# Substitutions in a minibinder against xanthine dehydrogenase/oxidase

The target is the 2Fe-2S ferredoxin-type domain of xanthine dehydrogenase/oxidase from Bos taurus.

Target sequence: DELVFFVNGKKVVEKNADPETTLLAYLRRKLGLRGTKLGCGEGGCGACTVMLSKYDRLQDKIIHFSANACLAPICTLHHVAVTTVEGI

Starting binder sequence: SRKELERKKERFREFLDNTAEPLRYIYELHPSKRMKEIIKDYKKLRDRTKREIEGAKSKEEADRYILLFLRRWVEQSKRHAKNQ

In silico complex, binder last:
Amino acid sequence: DELVFFVNGKKVVEKNADPETTLLAYLRRKLGLRGTKLGCGEGGCGACTVMLSKYDRLQDKIIHFSANACLAPICTLHHVAVTTVEGI
Amino acid sequence: SRKELERKKERFREFLDNTAEPLRYIYELHPSKRMKEIIKDYKKLRDRTKREIEGAKSKEEADRYILLFLRRWVEQSKRHAKNQ
């Protein structure tokens, strides 16, 4: 019930996270990271791109990939590290 | 301005130091020799990047070093993943 993830190295703990809250909305509202913009549509413009870093249990390794913050519900980010270039 | 550059350097140093925390958190949950080596290699890259950023003469140069850090970190992680 408790969501734990990281933004630019800072631990974030959210209890009872709203399933509809996107990472973009969270970054802007809760953390004040205003450089990450709402895109032109529902994830197509690339303006909200972040790097996600997560542990892959099958391979015992950390993997990194890009994602659009406007399409990433924070409920999917448990134990994930988020890196935003403009927020650093 | 010089003050703006120094504030940016401080933010980047803080980011680099703090980014070890997700790795340490995951190691505590899933201890493994590979995770220990991943953390060790990250710290070497962090320290290298800190030196590069300290020498930066402009905000744009500092930005280039942090982006280079991210690229190097992705590359380093891929080497760990190739199962050698």
């Amino acid at each position: 019930d408790e969501l734990v993830f990281f933004v630019n190295g800072k631990k974030v703990v959210e209890k009872n996270a709203d399933p509809e809250t996107t990472l973009l909305a969270y970054l802007r509202r809760k953390l004040g990271l205003r450089g990450t913009k709402l895109g032109c549509g529902e994830g197509g413009c690339g303006a909200c791109t972040v790097m996600l870093s997560k542990y892959d249990r099958l391979q015992d390794k950390i993997i990194h990939f890009s994602a659009n913050a406007c399409l990433a519900p924070i409920c999917t980010l448990h134990h994930v590290a988020v890196t935003t270039v403009e927020g650093i | 301005s010089r003050k703006e550059l120094e504030r940016k350097k401080e933010r980047f140093r803080e980011f680099l130091d703090n980014t070890a925390e997700p790795l340490r958190y995951i190691y505590e949950l899933h201890p493994s020799k590979r995770m220990k080596e991943i953390i060790k290699d990250y710290k070497k890259l962090r320290d290298r990047t800190k030196r590069e950023i300290e020498g930066a003469k402009s905000k744009e140069e500092a930005d280039r070093y942090i982006l280079l850090f991210l690229r190097r970190w992705v590359e380093q992680s891929k080497r760990h993943a190739k199962n050698q």

Every structure and effect described here comes from computational prediction, and none is measured.

1. H30Y. The binder's His30, in the loop after helix 1, rests against the target's Tyr55 and Arg57. The substitution is expected to help greatly, and this mutant becomes the running best. Tyr30 keeps the same partners, while the binder's Arg34 gains a hydrogen bond to the backbone of target Asp60 and the binder's Leu29 loses contact with target His79. The larger ring may cover Tyr55 and Arg57 better in this design, though the contacts alone do not explain so large a gain.

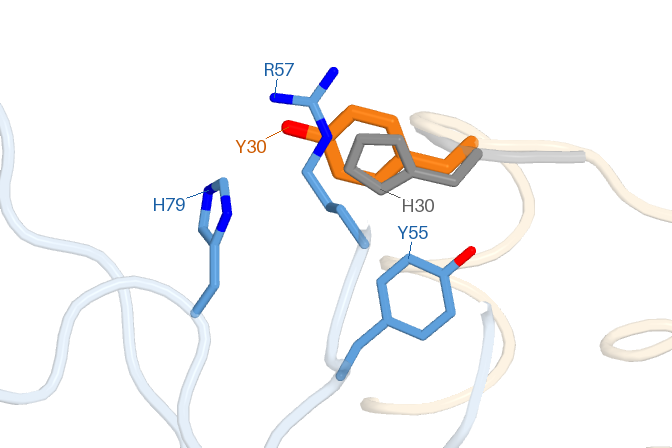
H30Y is shown with the old side chain in gray, the new one in orange, and target residues Tyr55, Arg57 and His79 in blue. Each close-up shows one of several predicted models, with close polar atoms joined by dashes; some don't hold up in repeat predictions, and the text doesn't count them.

2. I26V. Ile26, on binder helix 1, lies against the rings of target Tyr55 and His79. Shortening it is expected to hurt badly, so the running best keeps isoleucine. The mutant cannot be placed on the target with confidence, which leaves no new contacts to read. Valine is also branched and hydrophobic, so the likely problem is reach: isoleucine's extra carbon may be needed to meet both rings.

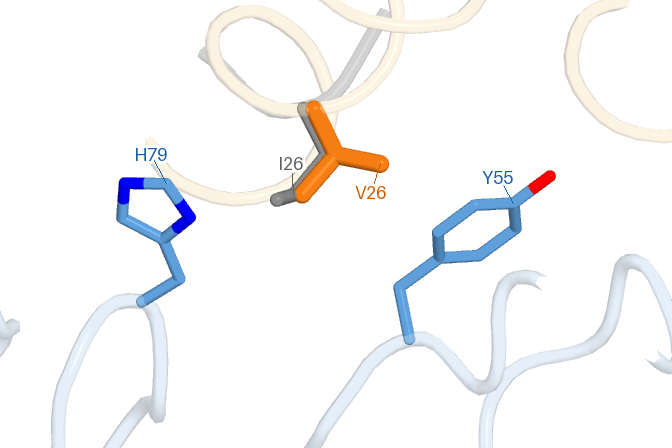
I26V is shown with target residues Tyr55 and His79.

3. F15S. On binder helix 1, Phe15 touches the target's Asn8, Thr83 and Ile88. Serine here is expected to hurt severely and is not carried forward. The prediction gives no reliable arrangement of the complex. A small hydroxyl side chain cannot cover the surface that a phenyl ring does, so the substitution probably removes a hydrophobic anchor for this part of the helix.

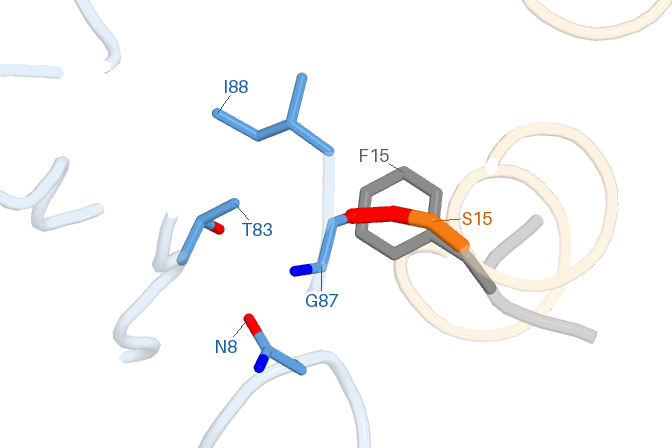
F15S is shown with target residues Asn8, Thr83, Gly87 and Ile88.

4. T19W. Thr19, a turn further along binder helix 1, only grazes target Gly9. Tryptophan is expected to help, and it joins Tyr30 in the running best. Trp19 lies against the target's strand residues Ser53 and Ala81 and forms a hydrogen bond with Thr83. Elsewhere, binder Ile66 meets target Ile88, binder Leu70 leaves Thr83, and binder Arg11 and Arg34 lose hydrogen bonds to the backbone of target Ile88 and Gln59, respectively. The indole may fill space over small target side chains, although the gain could also come from these wider shifts or from removing threonine.

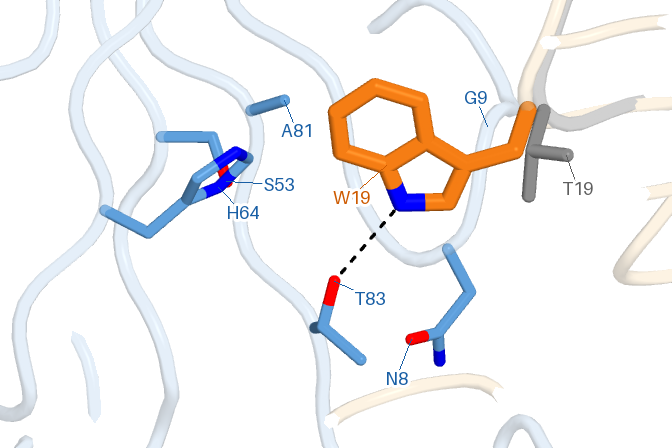
T19W is shown with nearby target residues, including Gly9, Ser53, Ala81 and Thr83.

5. W19S. The binder's Trp19 covers target Ser53 and Ala81 and hydrogen-bonds to Thr83. Swapping it for serine is expected to make little difference, and the running best stays as it is. Ser19 only brushes target Gly9, but the hydrogen bonds from binder Arg11 and Arg34 to the target backbone return, and binder Ile26 regains target His79. Binder Tyr25 loses its hydrogen bond to His79, and binder Ile66 leaves target Ile88. The interface seems able to trade the indole's contacts for others, so bulk is not required here. Why serine matches tryptophan when threonine does not is unclear.

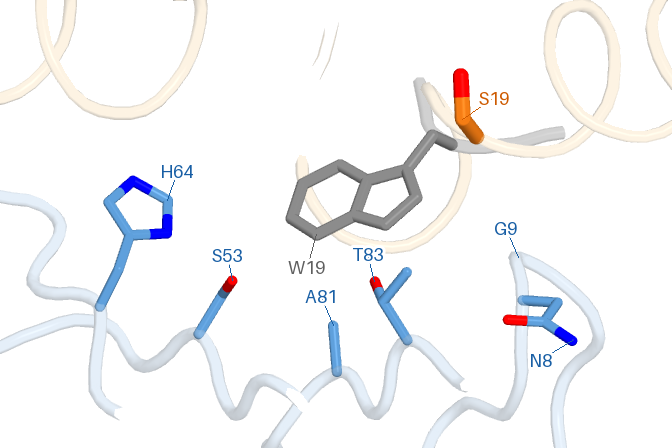
W19S is shown with nearby target residues, including Gly9, Ser53, Ala81 and Thr83.

6. W19R. This mutant also replaces binder Trp19, which sits over target Ser53, Ala81 and Thr83. The change is expected to hurt a great deal, so tryptophan stays. Arg19 forms a hydrogen bond with Ser53 but gives up the ring's packing and the bond to Thr83. Serine forfeits those too without penalty, so their loss is unlikely to be the whole cause. More plausibly, a long, charged side chain is costly to bury where no acidic partner meets it.

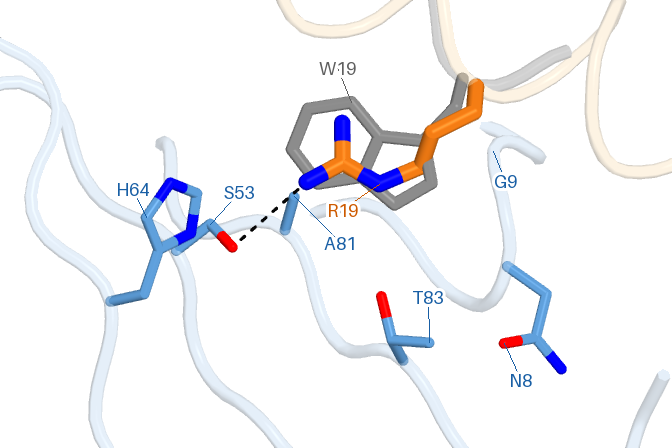
W19R is shown with nearby target residues, including Ser53, His64, Ala81 and Thr83.

7. S77Q. Ser77, on binder helix 3, makes a hydrogen bond to target His64. Glutamine is expected to hurt substantially and is set aside. Gln77 presses against target Ile62 and His64 without that hydrogen bond. Binder Trp73 now bonds to His64, and binder Gln84 touches target Gln59, yet these additions do not compensate. The likely reading is that the helix lies close to the target strand here, at a distance that suits a short hydroxyl and crowds a longer amide.

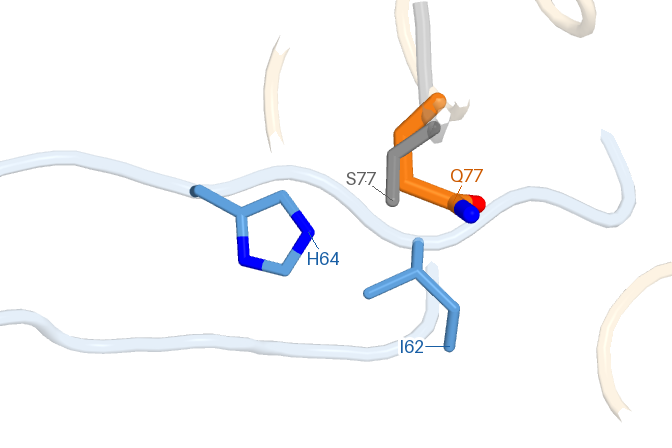
S77Q is shown with target residues Ile62 and His64.

8. Y30H. The binder's loop residue Tyr30, against target Tyr55 and Arg57, reverts to histidine, now with Trp19 present. This is expected neither to help nor to hurt appreciably, and the running best keeps tyrosine. His30 has the same partners, while binder Arg11 gains hydrogen bonds to the backbone of target Glu86 and Ile88, and binder Arg34 bonds to that of Gln59. Tyrosine's large advantage in the first mutant therefore appears to depend on context. With Trp19 in place, the interface may rely less on this loop.

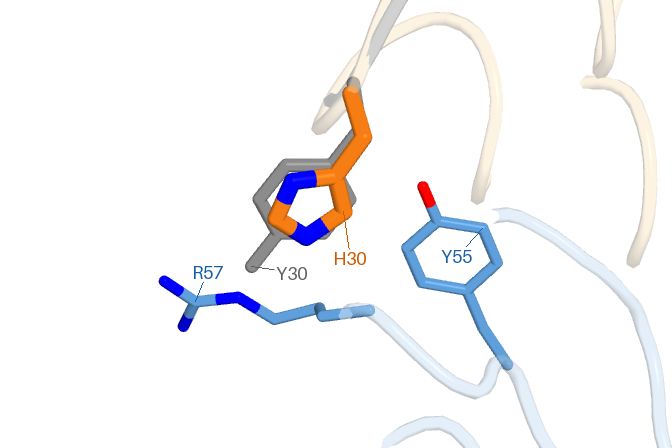
Y30H is shown with target residues Tyr55 and Arg57.

9. M35L. Met35, on binder helix 2, contacts the target's Tyr55 and Ile62. Leucine is expected to help slightly, and the running best now carries Trp19, Tyr30 and Leu35. Leu35 touches the same target residues. Further away, binder Arg11 bonds to the backbone of target Ile88, and binder Ile26 and Leu67 meet target His79 and Val85, respectively. Binder Tyr25 loses its hydrogen bond to His79, and binder Ile66 its contact with Ile88. A less flexible hydrophobic side chain may seat the helices a little better, though so small an effect supports only a tentative explanation.

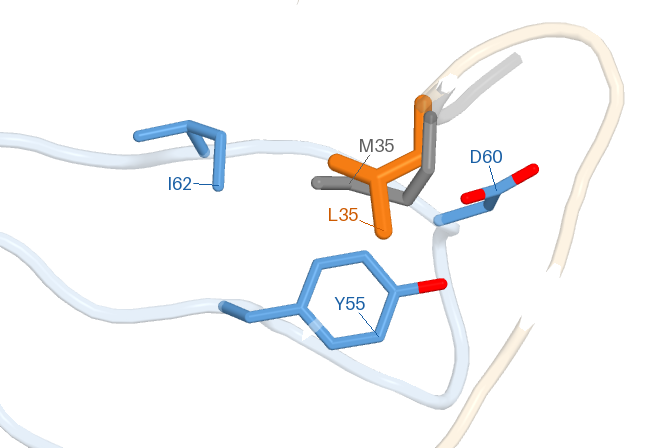
M35L is shown with target residues Tyr55, Asp60 and Ile62.

10. Y30H. Binder Tyr30 still rests on target Tyr55 and Arg57, and histidine now replaces it alongside Leu35. No real change is expected, and Tyr30 remains. His30 keeps both partners and adds a hydrogen bond to Arg57, while binder Leu35 loses touch with target Ile62. These changes may offset each other, and again either ring seems adequate in a design that has Trp19.

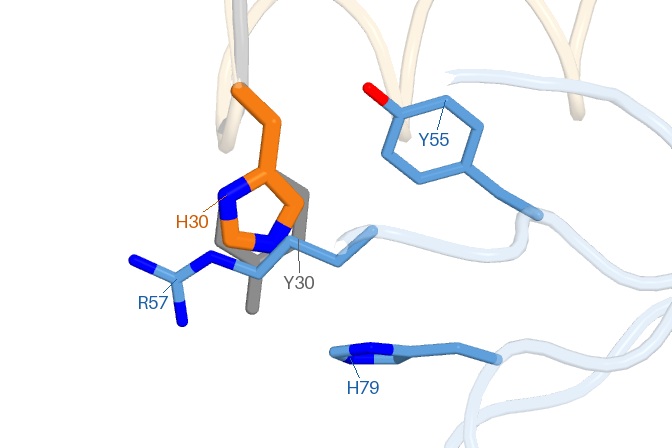
Y30H is shown with target residues Tyr55, Arg57 and His79.

11. P22F. Pro22, within binder helix 1, sits against target Phe6, Gly9 and Ala81. The substitution is expected to hurt a little and is not kept. Phe22 retains Phe6 and Ala81 and exchanges Gly9 for target Val80. Binder Tyr25 gains contacts, but earlier in the helix Trp19 loses its hydrogen bond to target Thr83, Arg11 its bond to target Ile88, and Phe12 its contact with Ile88. The bulky ring probably fits only by nudging the helix, at a small net cost.

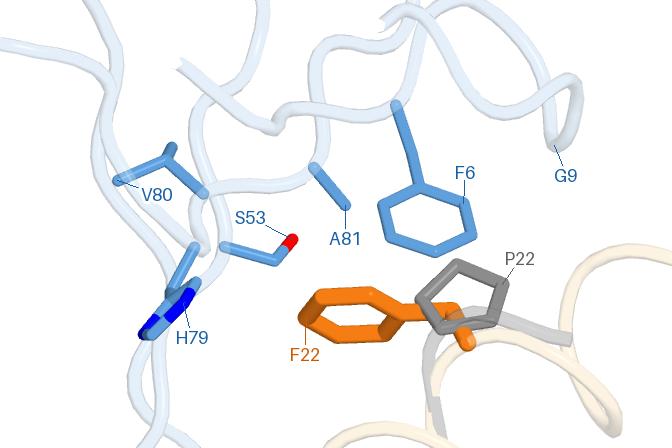
P22F is shown with nearby target residues, including Phe6, Gly9, Val80 and Ala81.

12. W73R. Trp73, on binder helix 3, leans on target His64. Arginine in its place is expected to hurt heavily, leaving the running best unchanged. Arg73 makes only glancing contact with target Ile62 and His64. The disturbance reaches binder helix 1, where Trp19 no longer lies on target Ser53 and Ala81 and Arg11 loses its bond to target Ile88. This suggests that the broad ring of Trp73 both covers His64 and supports neighbouring packing, which a flexible, charged chain does poorly.

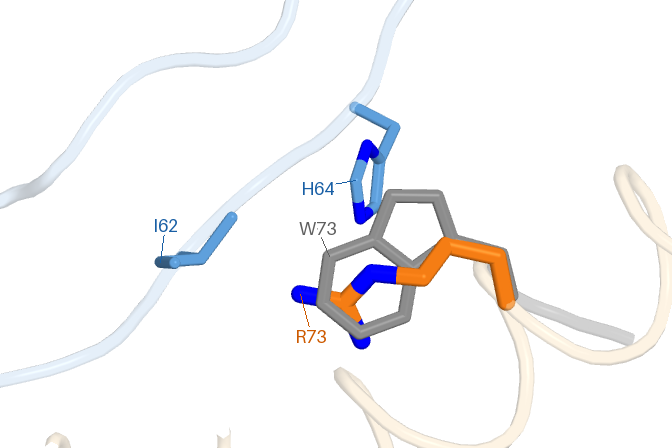
W73R is shown with target residues Ile62 and His64.

13. W73L. Leucine takes the place of binder Trp73 beside target His64. It is expected to hurt, though less than arginine, and tryptophan is retained. Leu73 still touches His64, but binder Trp19 loses target Ala81, binder Leu67 loses target Val85, and binder Arg34 loses its hydrogen bond to the backbone of target Asp60. Hydrophobic character seems to preserve part of this position's role, with the rest probably depending on the size and flatness of the indole.

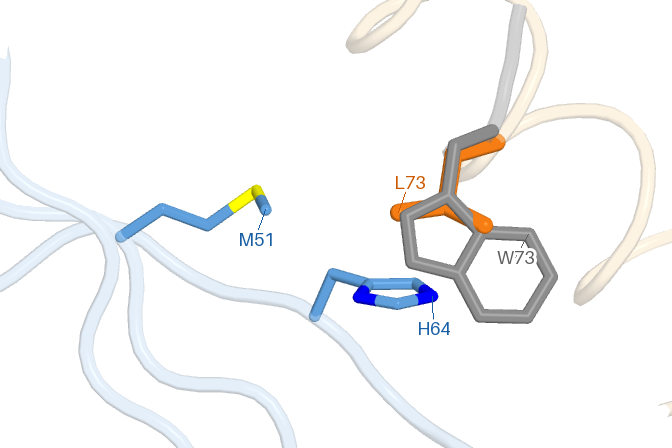
W73L is shown with target residues Met51 and His64.

14. V74T. Val74, the next residue on binder helix 3, also touches target His64. The expected effect of threonine is negligible, and valine stays. Thr74 keeps the contact, while binder Tyr25 gains a hydrogen bond to target His79 and binder Leu35 parts from target Ile62. Threonine has nearly the shape of valine, so shape may matter more than polarity at this spot beside the histidine.

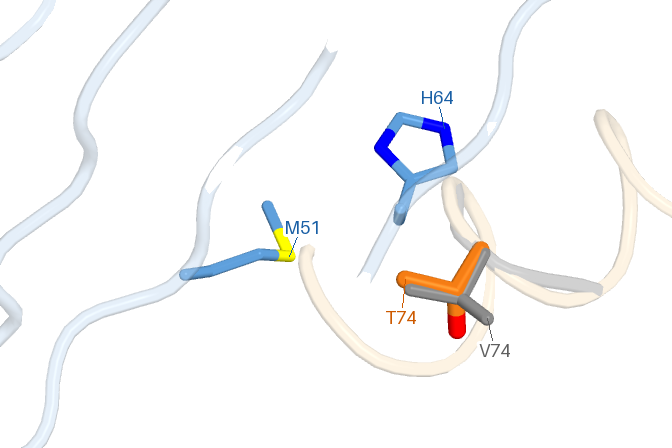
V74T is shown with target residues Met51 and His64.

The best design overall carries T19W, H30Y and M35L. Together they are expected to help greatly relative to the start, and the interface is predicted with confidence.

Final binder sequence: SRKELERKKERFREFLDNWAEPLRYIYELYPSKRLKEIIKDYKKLRDRTKREIEGAKSKEEADRYILLFLRRWVEQSKRHAKNQ

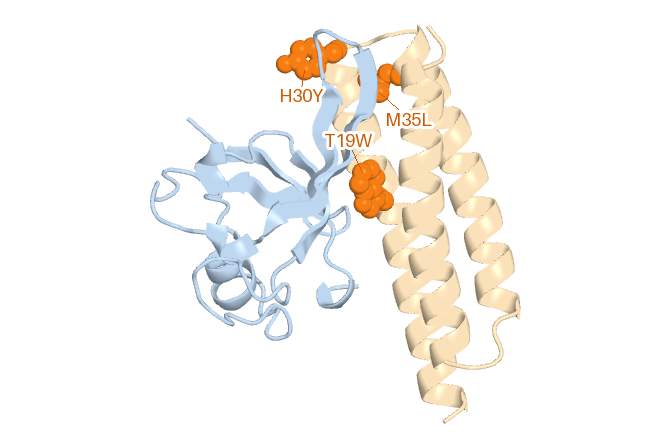
The final complex is shown with the target in pale blue, the binder in pale orange, and the side chains changed by T19W, H30Y and M35L as orange spheres.

Against this target, the predictions favor a binder with well-fitted hydrophobic side chains on helix 1: a ring such as Phe15 over target Asn8, Thr83 and Ile88, and the full length of Ile26 against target Tyr55 and His79. Around target His64, they favor a broad aromatic at binder position 73 and a short hydrogen-bonding side chain at 77, while 74 accepts valine or threonine.

Other binder positions allow more choice. Tryptophan at 19 is favored over threonine, though serine does about as well as tryptophan. Tyrosine at 30, against target Tyr55 and Arg57, is strongly favored in the starting design, but histidine matches it once Trp19 is present. Leucine has a slight edge over methionine at 35, as proline does over phenylalanine at 22. The predictions argue most strongly against shrinking the side chains at 15 and 26, placing arginine at 19 or 73, and lengthening Ser77 to glutamine.